User: How can a small helical binder cover a largely oily site while also satisfying the charged side chains around it? The target is a MarR-family DNA-binding transcriptional regulator from Humidesulfovibrio mexicanus.

Target sequence: MKDNMPMAEALHRFVAAFSLQNLAKWDARLDGLAALDVGIIHHSSRTPGITVGEVRRILDIPNSTLSSAVNRLERRGLVRRVINAEDRRSYGLVVTEKGLAVEEAHRALDQRLAELCCQALPDEKQRALFMRTLERVARELKQG

Starting minibinder: MEREFTEEDEKAIKELARLARKMRKDGIDSIEVAFIMPAAFRDGKSLKDVVKIMKEYYEEMKKQ

In silico complex, binder last:
């Protein structure tokens, strides 16, 4: 059976554009978190100390939106601010132990959704078409 | 070599994007991407038919 990472990545980009409400029903560790919150945790876990400026650019959101989300995540004990040694006018983010549990739950959800899609689409040509369609829809959403 | 999207497919893709925005705005759970859309692709439905199926889902969820 082939690696589900391409399907998971296609779904992730598409789901970021679609509303996946009530994440808690999939895993209690995601309770009260929006897709934005999960995105901040994901990038901070991949790159400990990532600057908020870089996270903002990756997620393509206003500074105030990011600041509000970071405040919420810090209050919940999911991330911590750290001083950026290269630019003291900005700060970086590191994920706490509790925040890493959220990242694990997020990866598990992405994997489960990818598995469901791959089970429904055993034919490789149909999988490719579905993934290409999702990627194209996601691109359309960014443009307008 | 994979099949290119036709003009009709491109219209359907734009329609799916518009629908996605409406579902997000209205707070309608779009988990059905993982269930309804793959099943439609498995059945060989055109992208135009996929749009129709997803629009019907959206309208049903609005009534609830």
């Amino acid at each position: 059976m082939k690696d589900n990472m391409p399907m998971a990545e296609a779904l992730h980009r598409f789901v970021a554009a679609f509303s996946l409400q009530n994440l808690a029903k999939w895993d209690a560790r995601l309770d009260g978190l929006a897709a934005l919150d999960v995105g901040i945790i994901h990038h901070s876990s991949r790159t400990p100390g990532i600057t908020v400026g870089e996270v903002r650019r990756i997620l393509d959101i206003p500074n105030s939106t990011l600041s509000s989300a970071v405040n919420r995540l810090e209050r919940r004990g999911l991330v911590r601010r750290v001083i950026n040694a290269e630019d003291r006018r900005s700060y970086g983010l590191v994920v706490t132990e509790k925040g890493l549990a959220v990242e694990e739950a997020h990866r598990a959800l992405d994997q489960r959704l990818a598995e469901l899609c791959c089970q429904a689409l055993p034919d490789e040509k149909q999988r490719a078409l579905f993934m290409r369609t999702l990627e194209r829809v996601a691109r359309e959403l960014k443009q307008g | 070599m994979e099949r290119e999207f036709t003009e009709e497919d491109e219209k359907a893709i734009k329609e799916l994007a518009r629908l996605a925005r409406k579902m997000r705005k209205d707070g309608i759970d779009s988990i059905e991407v993982a269930f309804i859309m793959p099943a439609a692709f498995r059945d060989g439905k055109s992208l135009k038919d996929v749009v129709k199926i997803m629009k019907e889902y959206y309208e049903e969820m609005k009534k609830q």

Reply: It needs nonpolar groups that fit and polar groups that find partners. All structures and binding effects here are computed, not measured. Each trial is compared with the reference, the best design so far. Replaced residues are always the binder's, and the residues they contact are the target's.

User: The first trial puts leucine in place of Phe5, alanine in place of Glu10 and tyrosine in place of Arg21. Phe5 rests on the target's Leu129, Arg132 and Arg136, Glu10 forms a salt bridge with Arg136, and Arg21 hydrogen-bonds to the backbone of Leu141 and Gly144. Does binding improve?

Reply: No, predicted binding declines sharply, and no reliable pose emerges. Removing two charged contacts may contribute.

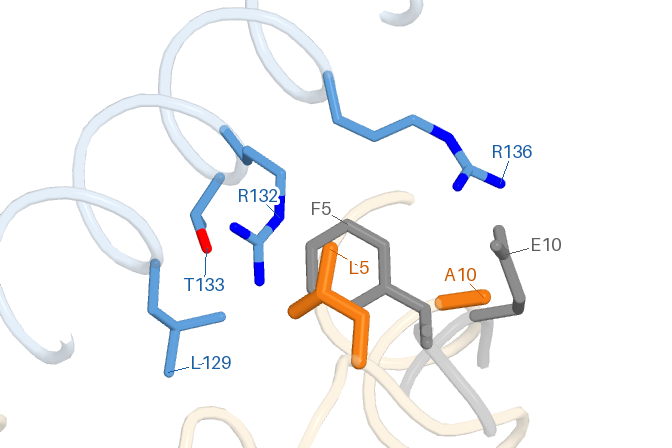
Leucine in place of Phe5 and alanine in place of Glu10 near the target's Arg132 and Arg136, with old side chains gray, new ones orange and target residues blue. These views use one predicted model apiece and draw its polar contacts as dashes; a bond that most other predictions lack is treated as absent in the text.

User: Does tyrosine in place of Glu4, Ile31 and Pro38 weaken the hold? Glu4 grazes Arg132. On the binder's second helix, Ile31 meets Leu20, Trp26 and Leu113, and Pro38 meets Leu121 and Phe130.

Reply: Yes, the modelled hold is greatly reduced. Tyr4 finds no lasting partner, while Tyr31 hydrogen-bonds to Asp110 and Tyr38 extends to Leu116, Cys117 and Ala120. The added contacts don't explain the loss.

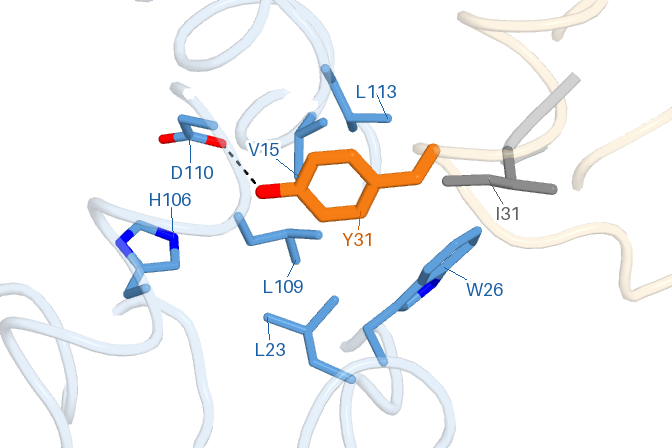
Tyrosine in place of Ile31, with the target's Trp26, Asp110 and Leu113.

User: Is it bad news to have tryptophan in place of Phe5, proline in place of Glu10 and leucine in place of Ile31? These positions face Arg132, Arg136 and Trp26, respectively.

Reply: Yes, predicted binding suffers badly, leaving the pose uncertain. Proline cannot form the salt bridge and may disrupt the binder's first helix.

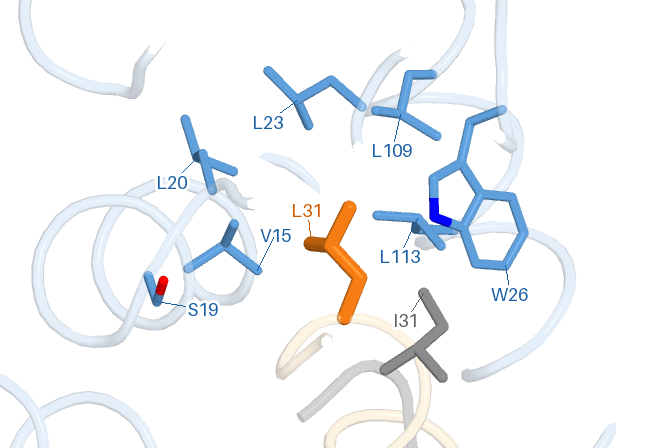
Leucine in place of Ile31, with the target's Leu20, Trp26 and Leu113.

User: Does binding improve with alanine in place of Glu2, aspartate in place of Glu10 and glutamine in place of Arg24? The glutamates pair with Arg132 and Arg136, and Arg24 hydrogen-bonds to the target's Ala17 backbone.

Reply: No, computed binding is on a par, so the reference stays. Ala2 touches Arg132, Gln24 lies against Phe18, and Asp10 keeps the Arg136 bridge. That suggests a shorter acid suffices there.

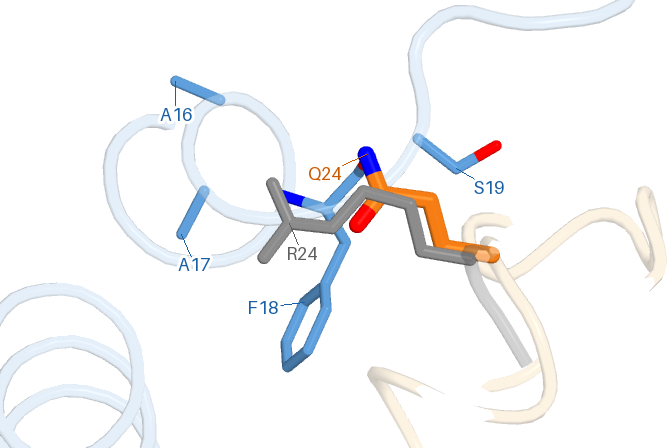
Glutamine in place of Arg24, with the target's Ala17, Phe18 and Ser19.

User: Take tryptophan in place of Phe5, asparagine in place of Lys14 and valine in place of Leu16, which contact Arg132, Glu140 and Val137, respectively. Is the hold reduced?

Reply: Yes, the predicted hold is far weaker, with no dependable pose. Asparagine and valine both favor helices less than the residues they replace, which may matter.

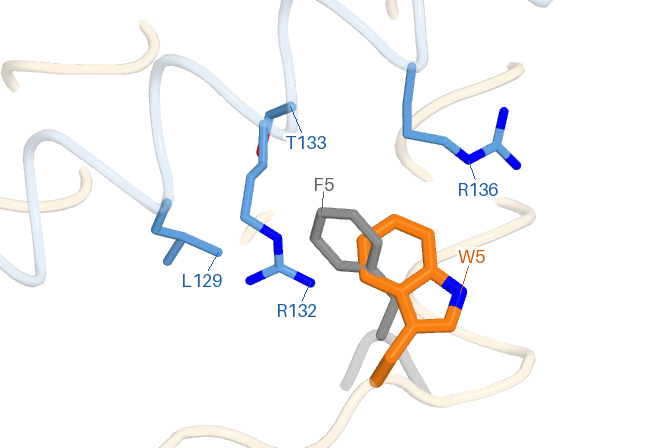
Tryptophan in place of Phe5, overlaid on the reference pose near the target's Leu129, Arg132 and Arg136.

User: What about aspartate in place of Glu10, tryptophan in place of Arg24 and serine in place of Phe41? The first two contact Arg136 and Ala17, while Phe41 covers Leu129, Phe130 and Thr133. Bad news?

Reply: Yes, modelled binding suffers heavily, and the pose is unresolved. Asp10 is tolerated earlier, so suspicion falls on the bulky tryptophan or the missing phenyl ring.

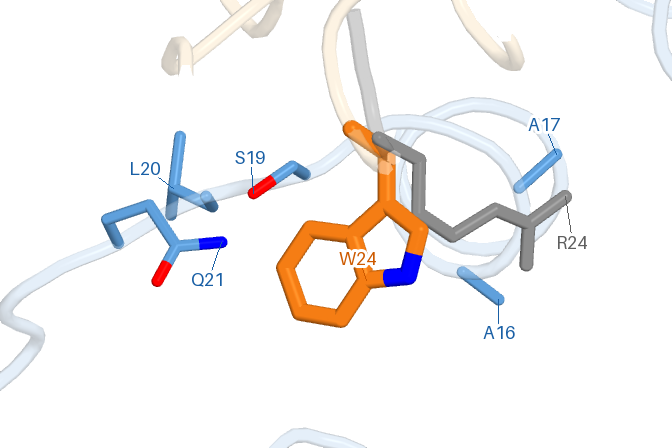
Tryptophan in place of Arg24, overlaid on the reference pose near the target's Ala17 and Ser19.

User: Does binding improve with alanine in place of Val33 and Arg42, and glutamine in place of Leu47? Val33 touches Phe14, Arg42 makes a backbone hydrogen bond with Gln126, and Leu47 reaches Thr133 from the third helix.

Reply: No, predicted binding falls steeply, without a credible pose. Lost nonpolar surface could loosen the interface or the binder's own fold.

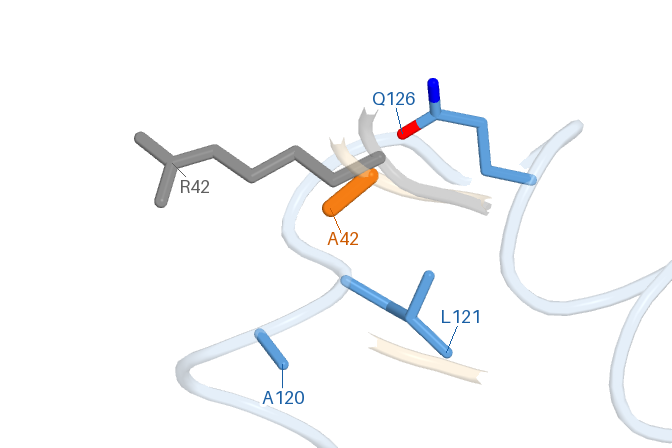
Alanine in place of Arg42, with the target's Ala120, Leu121 and Gln126.

User: Consider tyrosine in place of Glu4, valine in place of Ile13 and aspartate in place of Arg21. Glu4 skims Arg132, Ile13 sits on Arg136 and Val137, and Arg21 bonds to the target's C-terminal backbone. Is the hold reduced?

Reply: Yes, the computed hold is weaker. Tyr4 leans on Arg132 and Val13 keeps both partners, but Asp21 only brushes Leu141. Aspartate cannot donate arginine's hydrogen bonds, a plausible cost.

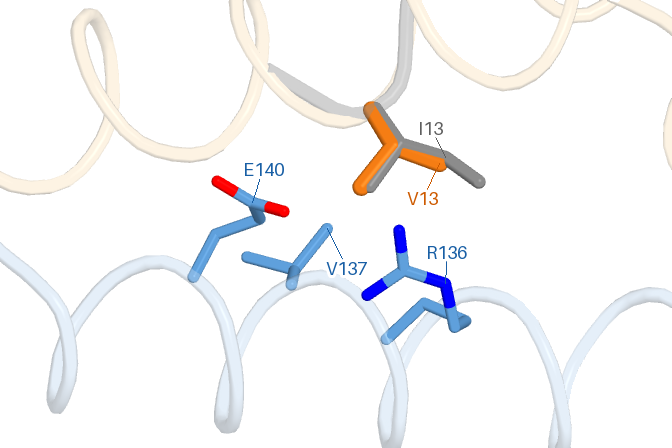
Valine in place of Ile13, with the old binder overlaid on the new pose near the target's Arg136 and Val137.

User: Is proline in place of Glu4, alanine in place of Lys14 and glutamine in place of Leu47 bad news? The originals lie by Arg132, Glu140 and Thr133.

Reply: Yes, predicted binding suffers greatly, with no trustworthy pose. Both trials containing Gln47 end this way, though neither isolates it.

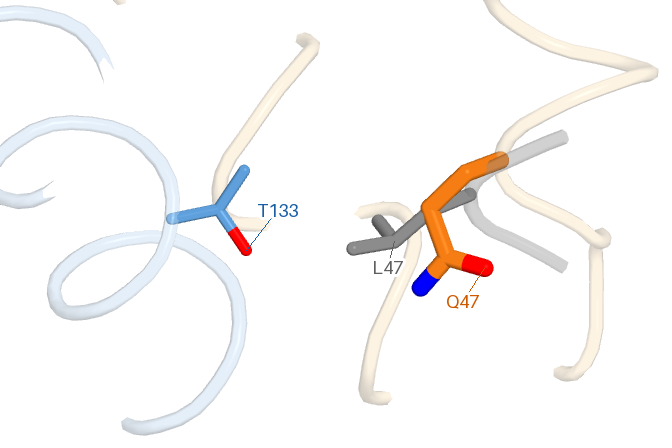
Glutamine in place of Leu47, overlaid on the reference pose beside the target's Thr133.

User: Does binding improve with isoleucine in place of Glu10, asparagine in place of Asp29 and lysine in place of Ala34? Glu10 pairs with Arg136, the loop residue Asp29 lightly touches Gln21 and Lys25, and Ala34 just reaches Cys117.

Reply: No, modelled binding declines drastically, and no clear pose appears. The salt bridge is removed, and lysine may push a charge into oily surroundings.

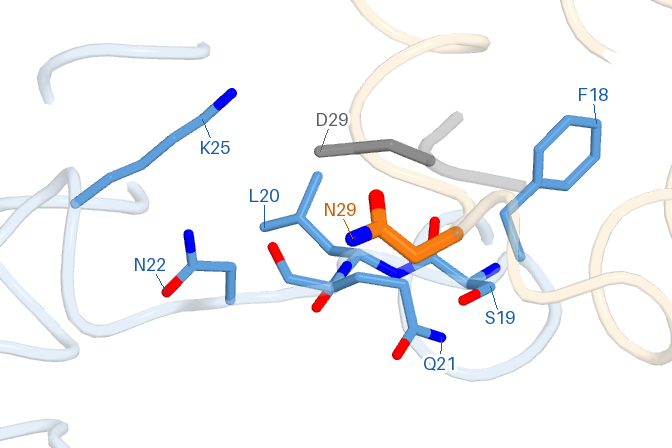
Asparagine in place of Asp29, overlaid on the reference pose near the target's Ser19, Gln21 and Lys25.

User: Try leucine in place of Ala20 and Ala34, and alanine in place of Pro38. Ala20 meets Phe18 and Leu141, Ala34 grazes Cys117, and Pro38 meets Leu121 and Phe130. Is the hold reduced?

Reply: No, the predicted hold becomes firmer, and all three replacements enter the reference. The binder's Leu20 nestles against Phe14 and Phe18, Leu34 reaches Leu11 and Phe14, and Ala38 keeps proline's partners. The leucines probably fill hydrophobic space, though their separate shares are unknown.

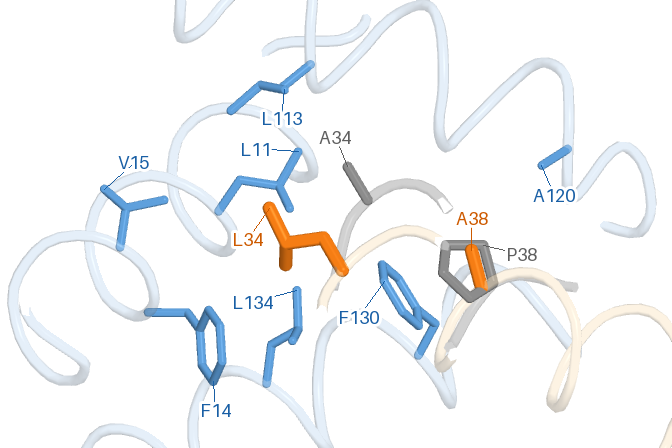
Leucine in place of Ala34 and alanine in place of Pro38, with the target's Leu11, Phe14 and Phe130.

User: Is it bad news to put tyrosine in place of Leu34, serine in place of Ala38 and leucine in place of Phe41? Leu34 contacts Leu11 and Phe14, and the other two flank Phe130.

Reply: Yes, computed binding suffers badly. Tyr34 touches more residues, including Leu113 and Leu134, and Ser38 keeps its neighbors, but Leu41 loses Thr133 and the Gln126 backbone bond. Placing two hydroxyls among oily groups may also be costly.

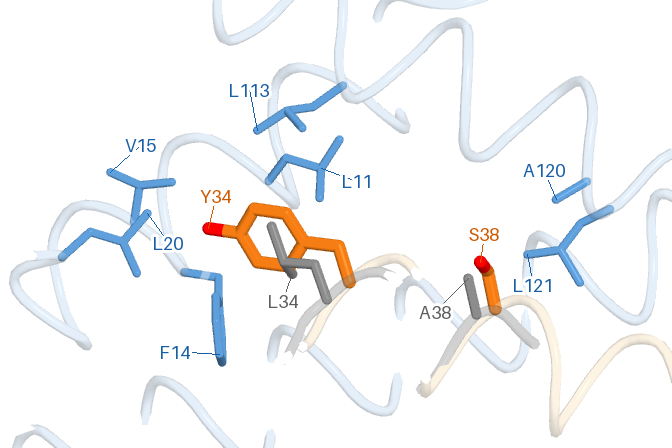
Tyrosine in place of Leu34 and serine in place of Ala38, with the target's Leu11, Phe14 and Leu121.

User: Does binding improve with histidine in place of Glu2, phenylalanine in place of Glu10 and isoleucine in place of Arg24? The glutamates pair with Arg132 and Arg136, and Arg24 bonds to the backbone of Ala17 and Phe18.

Reply: No, predicted binding declines. His2 hardly reaches Arg132, while Phe10 and Ile24 merely rest on Arg136 and Phe18. The earlier Ala2 and Gln24 shed polar contacts harmlessly, so the Arg136 bridge is the likelier loss.

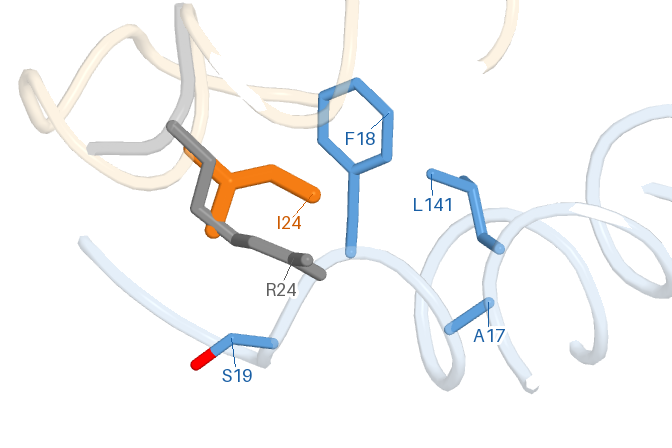
Isoleucine in place of Arg24, with the target's Ala17 and Phe18.

User: Do leucine in place of Ile13, arginine in place of Ala17 and alanine in place of Val33 reduce the hold? Ile13 contacts Arg136 and Val137, the binder's Ala17 faces Glu140 and Leu141, and Val33 now meets Phe18.

Reply: Yes, the modelled hold drops severely, with no convincing pose. Arginine may be too large for a spot that alanine fits.

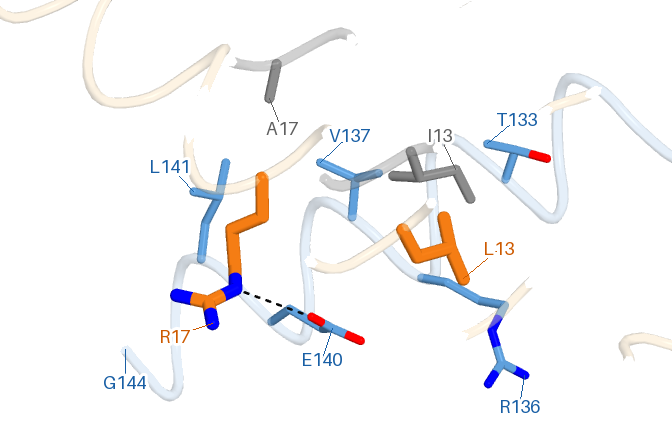
Leucine in place of Ile13 and arginine in place of Ala17, with the target's Val137, Glu140 and Leu141.

User: Now take alanine in place of Glu2, leucine in place of Asp29 and glutamate in place of Val33. Glu2 pairs with Arg132, the other two touch Phe18, and Asp29 shares a backbone bond with Gln21. Bad news?

Reply: No, the prediction is neutral, and the reference stands. Ala2 stays against Arg132, Leu29 meets the target's Phe18 and Leu20, and Glu33 has no steady partner. A new bridge from the binder's Glu32 to Lys25 may offset the losses.

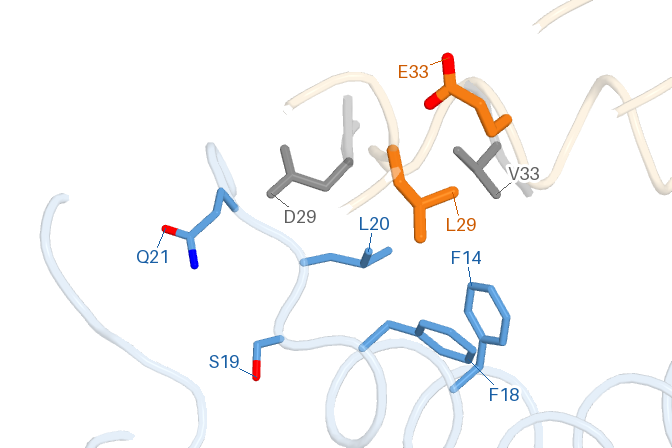
Leucine in place of Asp29 and glutamate in place of Val33, with the target's Phe18, Leu20 and Gln21.

User: Does binding improve with proline in place of Glu2 and leucine in place of Phe5 and Ala38? Glu2 and Phe5 both contact Arg132, and Ala38 sits on Leu121 and Phe130.

Reply: Yes, predicted binding improves, making this the reference. Pro2 scarcely touches the target and Leu5 keeps Arg132, while Leu38 adds Cys117 and Ala120. The binder's Asp29 also gains bonds to Lys25 and Trp26. Better filling of the nonpolar patch by Leu38 is a likely contributor, but it isn't tested alone.

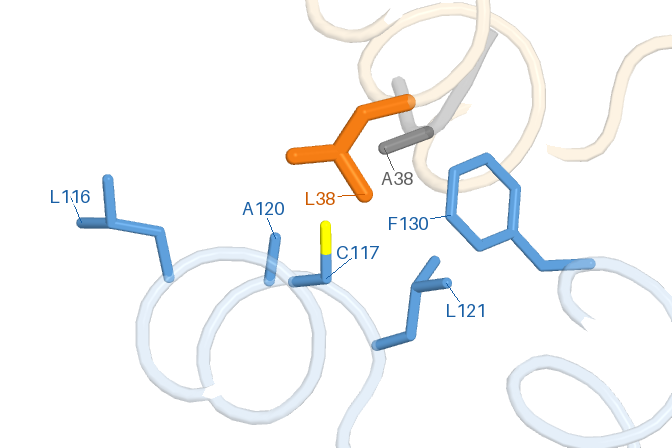
Leucine in place of Ala38, with the target's Cys117, Ala120, Leu121 and Phe130.

User: Is the hold reduced by glutamate in place of Pro2, leucine in place of Glu10 and glutamate in place of Asp29? Pro2 skims Arg132, Glu10 pairs with Arg136, and Asp29 bonds to Lys25 and Trp26.

Reply: Yes, the computed hold weakens. Glu2 finds no stable contact, Leu10 only grazes Arg136, and Glu29 shifts to Phe18, Ser19 and Gln21. Losing the bridges to Arg136 and Lys25 probably contributes.

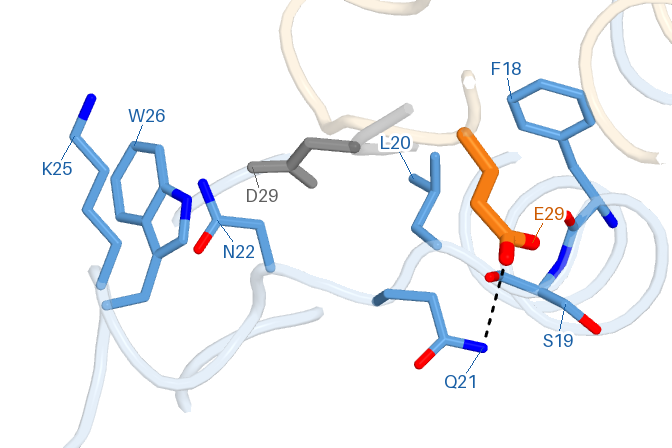
Glutamate in place of Asp29, with the target's Phe18, Gln21, Lys25 and Trp26.

User: Is leucine in place of Lys14, methionine in place of Leu20 and aspartate in place of Ile31 bad news? Lys14 now pairs with Glu140, Leu20 meets Phe14 and Phe18, and Ile31 lies among Leu23, Trp26, Leu109 and Leu113.

Reply: Yes, predicted binding suffers. Leu14 touches Glu140 without a salt bridge, Met20 adds Leu141, and Asp31 leaves the oily cluster for Lys25. The new ion pair probably cannot repay the lost packing.

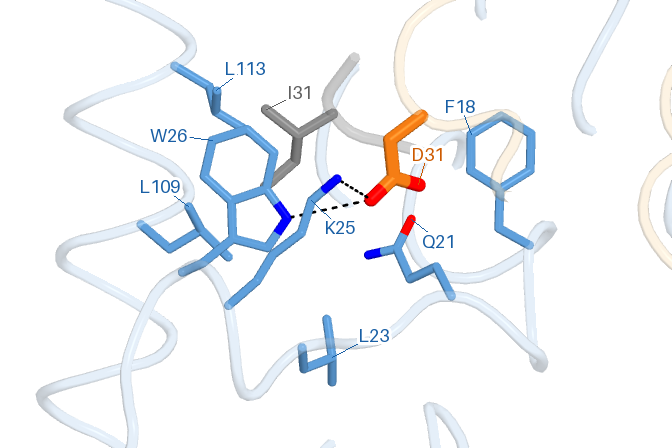
Aspartate in place of Ile31, with the target's Leu23, Lys25, Trp26 and Leu113.

User: Which design is best overall?

Reply: The current reference, with a confident modelled interface and far better predicted binding than the start. It carries proline in place of Glu2 and leucine in place of Phe5, Ala20, Ala34 and Pro38.

Final sequence: MPRELTEEDEKAIKELARLLRKMRKDGIDSIEVLFIMLAAFRDGKSLKDVVKIMKEYYEEMKKQ

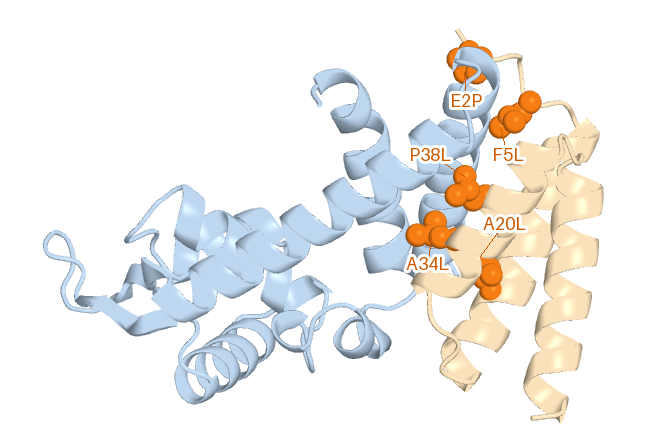
The final complex, with the target pale blue, the binder pale orange and side chains that differ from the start as orange spheres.

User: What does this target want from a binder?

Reply: The predictions favor a nonpolar center of moderately sized side chains. The binder's Leu20 covers the target's Phe14 and Phe18, Leu34 meets Leu11, Leu113 and Leu134, and Leu38 covers Cys117, Ala120, Leu121 and Phe130. Ile31 against Trp26 and Phe41 against Leu129, Phe130 and Thr133 complete it.

Around that center, they favor an acid at binder position 10 for Arg136, Lys14 for Glu140 and Arg21 for the target's C-terminal backbone. Positions 2 and 29 are more forgiving.

They disfavor removing that acid, putting charges or hydroxyls at 31, 34 or 38, and shrinking Phe41. Since replacements always come in groups, each preference is an inference, and more contacts alone do not guarantee better predicted binding.